# Shaping a minibinder against a bacterial (2Fe-2S) ferredoxin

The site on this bacterial (2Fe-2S) ferredoxin poses a problem of mixed chemistry. Its strands expose hydrophobic side chains, while the neighboring loops combine prolines and glycines with charged and polar groups. A binder has to cover the nonpolar surface without burying polar atoms that find no partner.

Target sequence: MQMPKPQNIMFMCQVKRPPNFPKPSCVREGKEDLFPYTQQKMMEMGIDPERNWLVPTGCLNRCKFGPVMLVEPGSYMYVDLDKDKIDRILEEHIKNGNPVKEYLIAEEFWA

Starting binder, a 76-residue minibinder: RSEFERLVARFADPDARRAFSNALAFFRQDDPYRPRPVRRAYARTMLEALGALYSGDEAARRLIERVLRVFDREFQ

Folding the sequences together gives this model.
């Protein structure tokens, strides 16, 4: 039996650090947790979870730009996320195959 | 250069080479609030997901299996 392979994988950083930690967190007190929001939005938009995986992950070494989400294939690192950006990424990148370039990390910070 | 890195270099698809290499780099970062077993478990989950994404033919599947075994061995 062959499982269908995913079309897209969204690795969403779930790092939560104490308030005075010298590195910022992707999940912080007083900030909305985007992971459950994204799960629910995918269901509302009819996005197939067997073909489009939302995967919690540890630090993607870009926490100062957080909240961050890495989308594969293509290594698209989305930064400074909020609900509106998630909605657009789901519609344009995940459903339609068009990465949202203005939400990506600047190329110089990918090295 | 680790055996993991040598195996990843063998992927024909440059997107696969980048994605698997990034997964190791994310694991290696120092983070005193994320103990190594937790970081390793996250990295392992990421590698498995990438394996599902890039398993387009039998040669790729076999290479991915080796990559995962080498990760488990070298980065305990």

All structures and binding effects described here were computed, and none was measured. Each variant was built on and compared with the template, meaning the best design up to that point. Mutations always refer to the binder.

1. Asp31Gly removed a loop carboxylate that formed a salt bridge with the target's Arg17. The mutation was predicted to be neutral, and the template was kept. Gly31 made no steady contact, but the binder's Gln29 gained a hydrogen bond to target Asn61, and its Met46 reached target Thr57. Either these compensated or the salt bridge contributed little.

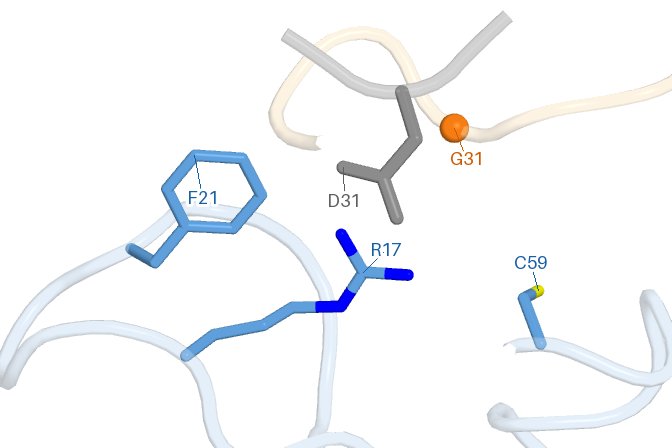
Asp31Gly near target Arg17, Phe21 and Cys59, with the old side chain in gray, the new in orange and target residues in blue. Throughout, dashed lines are the polar contacts of just the one model drawn; a bond that most other predictions lack is treated as absent in the text.

2. Leu53Trp enlarged a helix 3 residue that lay against the target's Pro6, Ile9, Glu72 and Pro73. The predicted loss was large. No reliable binding pose emerged, perhaps because the indole was too bulky for the space leucine had filled.

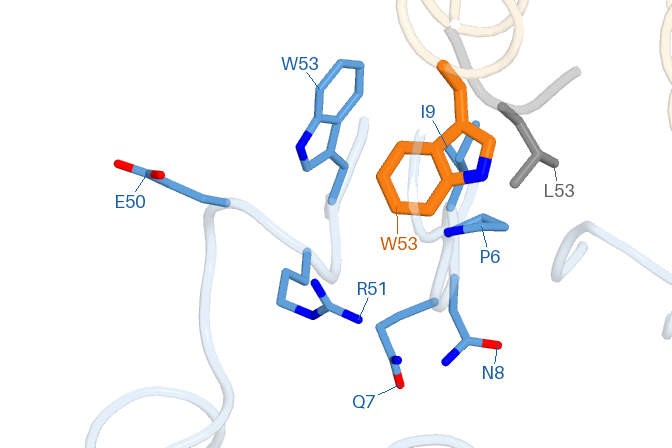
Leu53Trp with target residues including Pro6, Ile9 and Trp53.

3. Asp15Asn neutralized a helix 2 residue with no steady target contact. This variant ranked higher and became the template. Asn15 only grazed the target's Pro73 and Gly74, too little to explain the result. Removing a negative charge in the vicinity of target Glu72 may have helped.

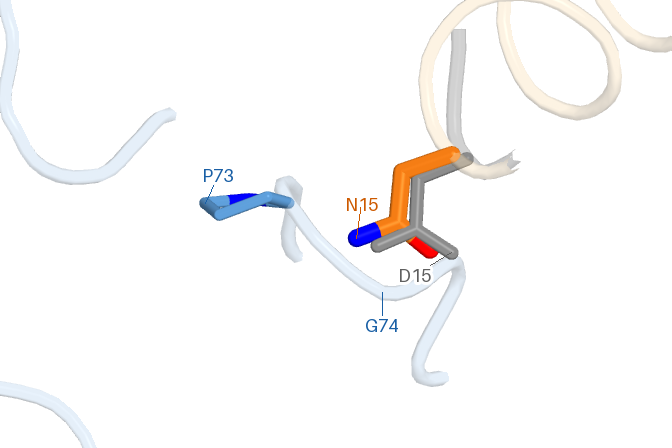
Asp15Asn beside target Pro73 and Gly74.

4. Leu53Gln put an amide in place of the leucine packed among target Pro6, Ile9, Glu72 and Pro73. It was predicted to be strongly deleterious, and the binder could not be placed with confidence. Glutamine is close to leucine in size, so polarity was the likely problem.

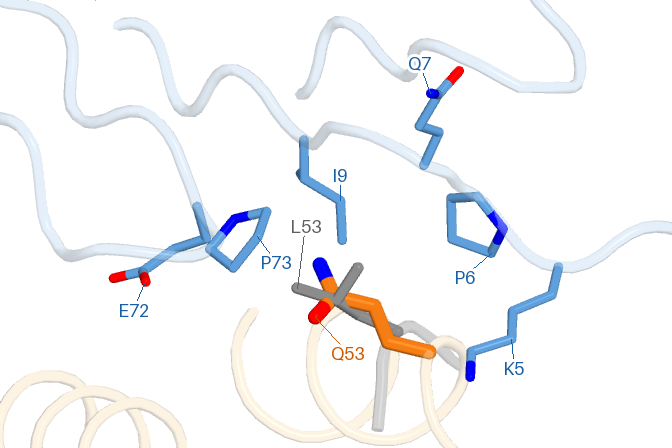
Leu53Gln overlaid on the template's pose, near target Pro6, Ile9, Glu72 and Pro73.

5. Ala52Gly deleted a helix 3 methyl group resting on the target's Pro6 and Trp53. The variant ranked lower. Gly52 merely brushed target Lys5 and Pro6, suggesting that even a methyl supplied useful packing. Glycine may also have loosened the helix.

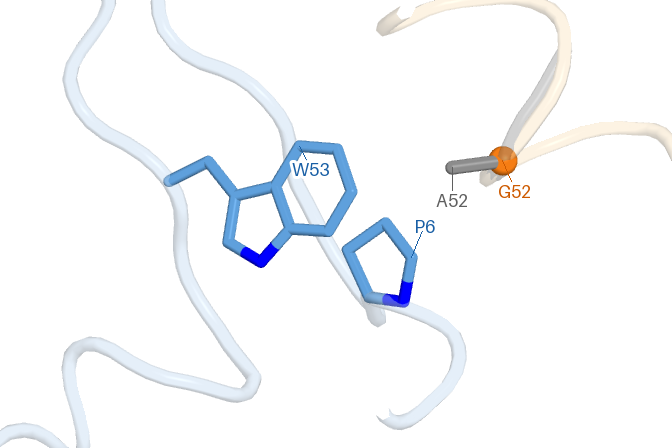
Ala52Gly beside target Pro6 and Trp53.

6. Arg18Glu/Phe26Tyr/Tyr33Trp/Met46Leu changed four interface residues. Arg18 had touched target Ser75, Phe26 target Leu60, Leu70 and Trp110, Tyr33 target Phe21, and Met46 target Phe11. Together they gave a large predicted loss, with no dependable pose. A reversed charge, a hydroxyl in a nonpolar patch or altered packing could each have been responsible.

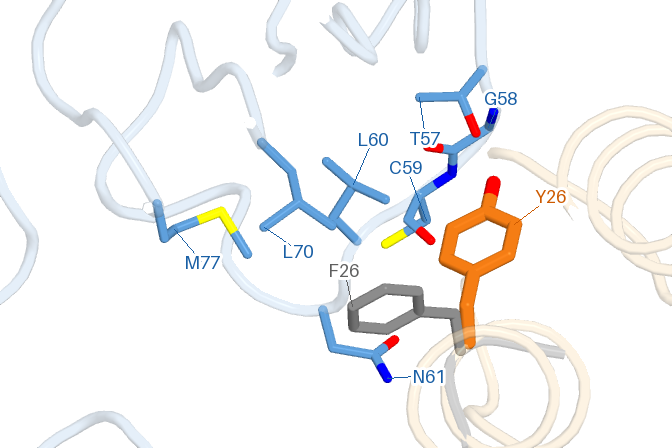
Phe26Tyr overlaid on the template's pose, near target Leu60, Asn61 and Leu70.

7. Phe26Met/Tyr42Phe/Ala49Leu/Leu50Asn altered the middle of the interface. Phe26 had contacted target Leu60, Leu70 and Trp110, and Tyr42 target Thr57 and Gly58. Ala49 had sat on target Ile9, Phe11 and Trp53, and Leu50 on target Phe11 and Glu72. The combination ranked far lower, and the binder adopted a different pose. Met26 moved to target Phe11, Phe42 to target Phe11, Trp53 and Val55, and Leu49 to target Pro6, Ile9 and Pro73. Asn50 hydrogen-bonded to target Glu72 and the Gly74 backbone. These new contacts apparently could not replace the original fit, though no single mutation could be blamed.

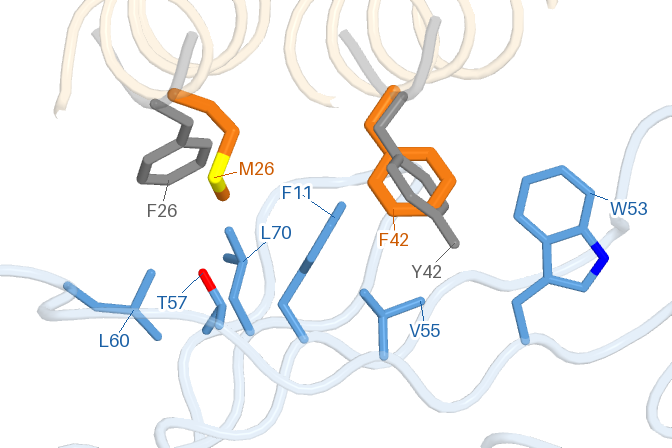
Phe26Met and Tyr42Phe, with the old binder overlaid on the new pose, near target Phe11, Trp53, Val55, Leu60 and Leu70.

8. Ala49Asn introduced an amide where a methyl had nestled against the target's Ile9, Phe11 and Trp53. The predicted effect was strongly deleterious, leaving no trustworthy pose. That hydrophobic cluster probably offered little room and no good replacement for the water the amide would shed.

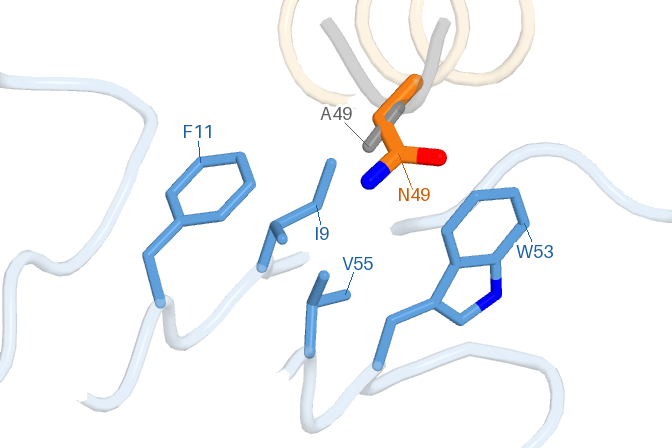
Ala49Asn overlaid on the template's pose, among target Ile9, Phe11, Trp53 and Val55.

9. Phe26Met, now alone, replaced the helix 2 ring that covered target Leu60, Leu70 and Trp110. A loss was predicted. Met26 touched only target Cys59, and a new hydrogen bond from the binder's Tyr54 to target Glu72 did not make up the difference. A flexible thioether seemed unable to span the patch as the broad ring had.

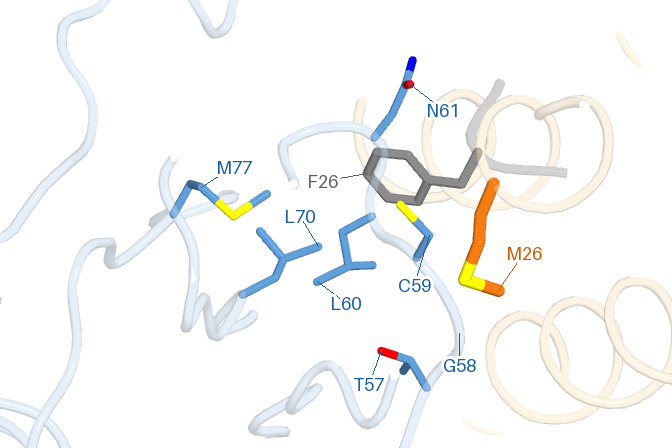
Phe26Met near target Cys59, Leu60 and Leu70.

10. Arg18Gln/Asp31Glu/Arg34Asn/Tyr42Trp replaced residues that touched, respectively, the target's Ser75, Arg17, Cys59, and Thr57 with Gly58. The variant ranked about level with the template and was not adopted. Glu31 formed salt bridges with target Arg17 and Lys23, and Trp42 lay on target Val15 and Gly58. Gln18 and Asn34 only skimmed target Ser75 and Val15, respectively. These positions appeared tolerant, although gains and losses could have cancelled.

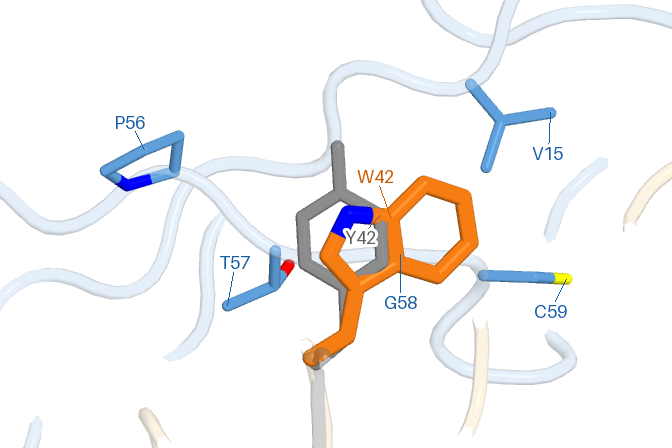
Tyr42Trp near target Val15, Thr57 and Gly58.

11. Ala49Ile placed a branched hydrocarbon at the position facing target Ile9, Phe11 and Trp53. It was predicted to be deleterious. Ile49 kept all three partners and added target Val55, while the binder's Tyr54 hydrogen-bonded to target Glu72. More contacts did not mean a better design, possibly because the extra bulk kept the helix from seating closely.

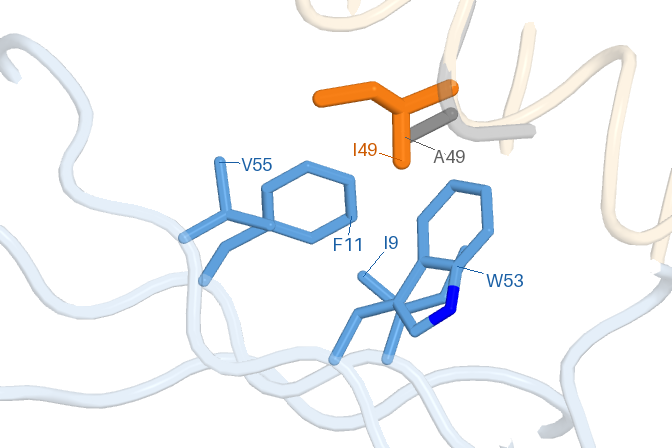
Ala49Ile among target Ile9, Phe11, Trp53 and Val55.

12. Ala41Gly trimmed a helix 3 residue that had no steady contact with the target. A gain was predicted, and the variant became the template. Gly41 made no lasting contact either, so the interface offered no explanation. A small adjustment of the binder's backbone was one possibility.

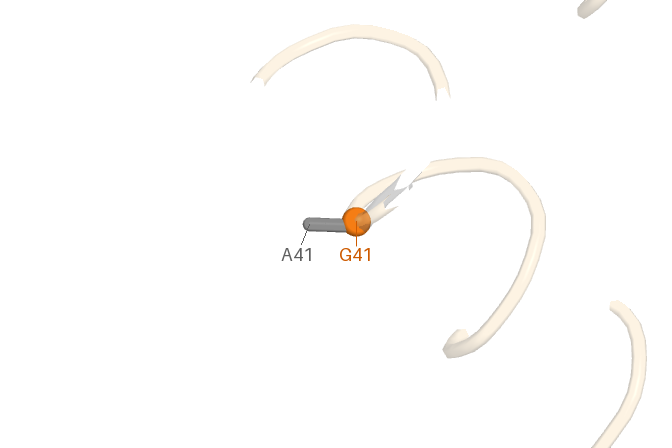
Ala41Gly, with no target residue close enough to be drawn.

13. Gln29His exchanged a loop amide that touched and hydrogen-bonded to target Asn61. The predicted effect was neutral, so the template stood. His29 preserved both interactions and added a hydrogen bond to target Lys23. Such a bond competes with water, which may explain its lack of benefit.

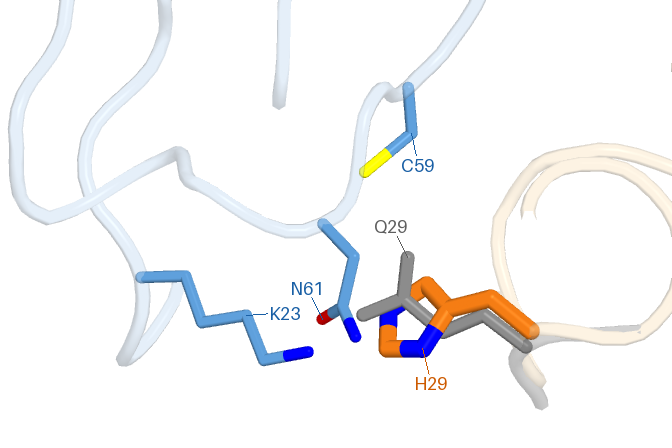
Gln29His near target Lys23, Cys59 and Asn61.

14. Phe11Leu/Gln29Asn/Arg34Glu/Ala59Arg combined three loop mutations with one in helix 4. The binder's Phe11 and Ala59 had no steady target contacts, Gln29 hydrogen-bonded to target Asn61, and Arg34 grazed target Val15 and Lys16. The set was predicted to be beneficial and was carried forward. Glu34 settled against target Gly58 and Cys59, hydrogen-bonding to the Cys59 backbone. Asn29 retained its partner, while Leu11 and Arg59 still made no steady contact. The binder's Asp31 gained a salt bridge to target Lys23, and its Tyr54 a hydrogen bond to target Glu72. An acid plausibly suited these basic target loops better than arginine, but no variant isolated that mutation.

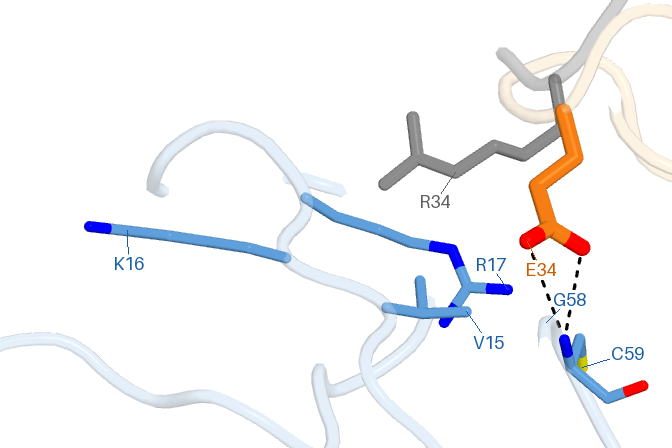
Arg34Glu near target Val15, Lys16, Arg17, Gly58 and Cys59.

15. Leu53Asp brought a carboxylate to the position bordered by target Pro6, Ile9, Glu72 and Pro73. The variant ranked much lower. Asp53 hardly reached target Ile9 and Pro73, and the binder's Tyr54 lost its contacts with target Glu72 and Pro73. Lost nonpolar packing and repulsion from Glu72 probably both contributed.

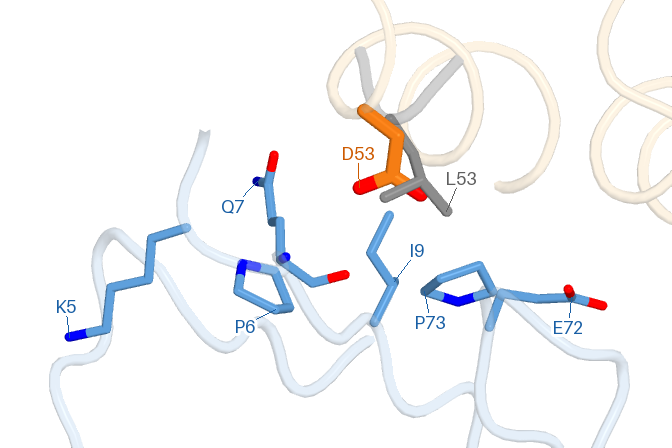
Leu53Asp near target Pro6, Ile9, Glu72 and Pro73.

16. Tyr33His shrank a loop ring that lay along target Lys16, Arg17, Pro18 and Phe21 and hydrogen-bonded to the Lys16 backbone. No appreciable change was predicted, and tyrosine was retained. His33 reproduced all these contacts, suggesting that either polar aromatic ring could serve.

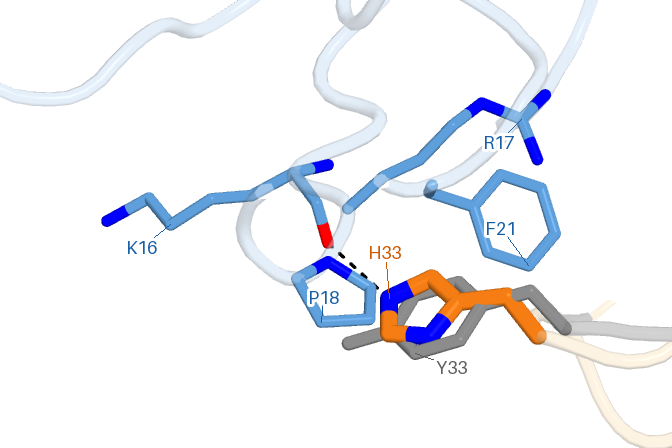
Tyr33His against target Lys16, Arg17, Pro18 and Phe21.

17. Leu53Phe substituted an aromatic ring for the leucine contacting target Pro6, Ile9, Glu72 and Pro73. It ranked lower. Phe53 kept both prolines and reached target Gln7, but left Ile9 and Glu72. The binder's Ala52 also lost its packing on target Pro6, as did Glu34 on target Cys59. Alongside the tryptophan, glutamine and aspartate results, this implied a need for leucine's shape as well as its hydrophobicity.

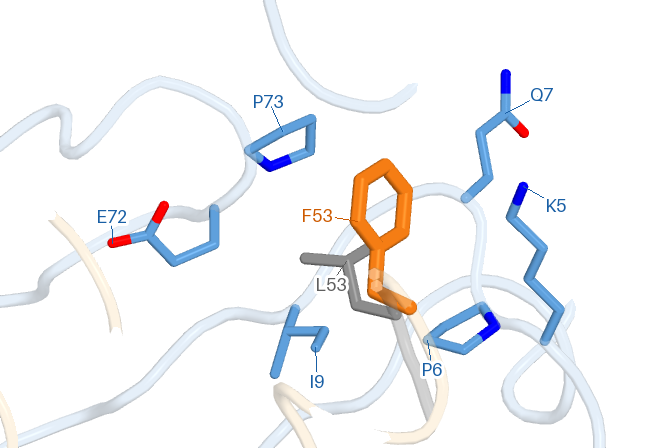
Leu53Phe near target Pro6, Gln7, Ile9, Glu72 and Pro73.

The best design was variant 14, carrying Phe11Leu/Asp15Asn/Gln29Asn/Arg34Glu/Ala41Gly/Ala59Arg. It ranked far higher than the starting binder, and its interface was predicted with confidence.

Final binder: RSEFERLVARLADPNARRAFSNALAFFRNDDPYEPRPVRRGYARTMLEALGALYSGDERARRLIERVLRVFDREFQ

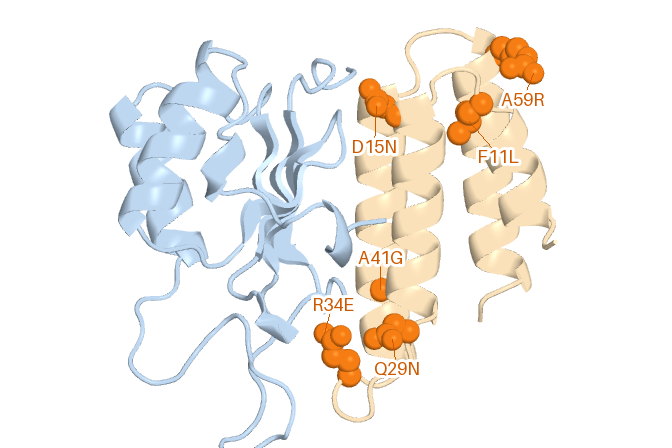
The final complex, with the target in pale blue, the binder in pale orange and side chains that differ from the start as orange spheres.

For this target, the predictions favored a closely fitted hydrophobic core. On the binder, that meant leucine at 53 against target Pro6, Ile9 and Pro73, alanines at 49 and 52 beside target Trp53, and phenylalanine at 26 over target Leu60, Leu70 and Trp110. The binder's Tyr42, Met46 and Leu50 completed the packing, although none was tested alone.

Around the core, the predictions allowed more choice: an amide or histidine at 29 for target Asn61, and tyrosine or histidine at 33. The best design placed acids at 31 and 34 near the target's basic loops, though the one at 31 had appeared dispensable in the starting binder. Neutral asparagine was preferred to aspartate at 15, and glycine to alanine at 41 for reasons that remained unclear. The predictions argued against polar or bulkier side chains at 49 and 53, glycine at 52 and methionine at 26.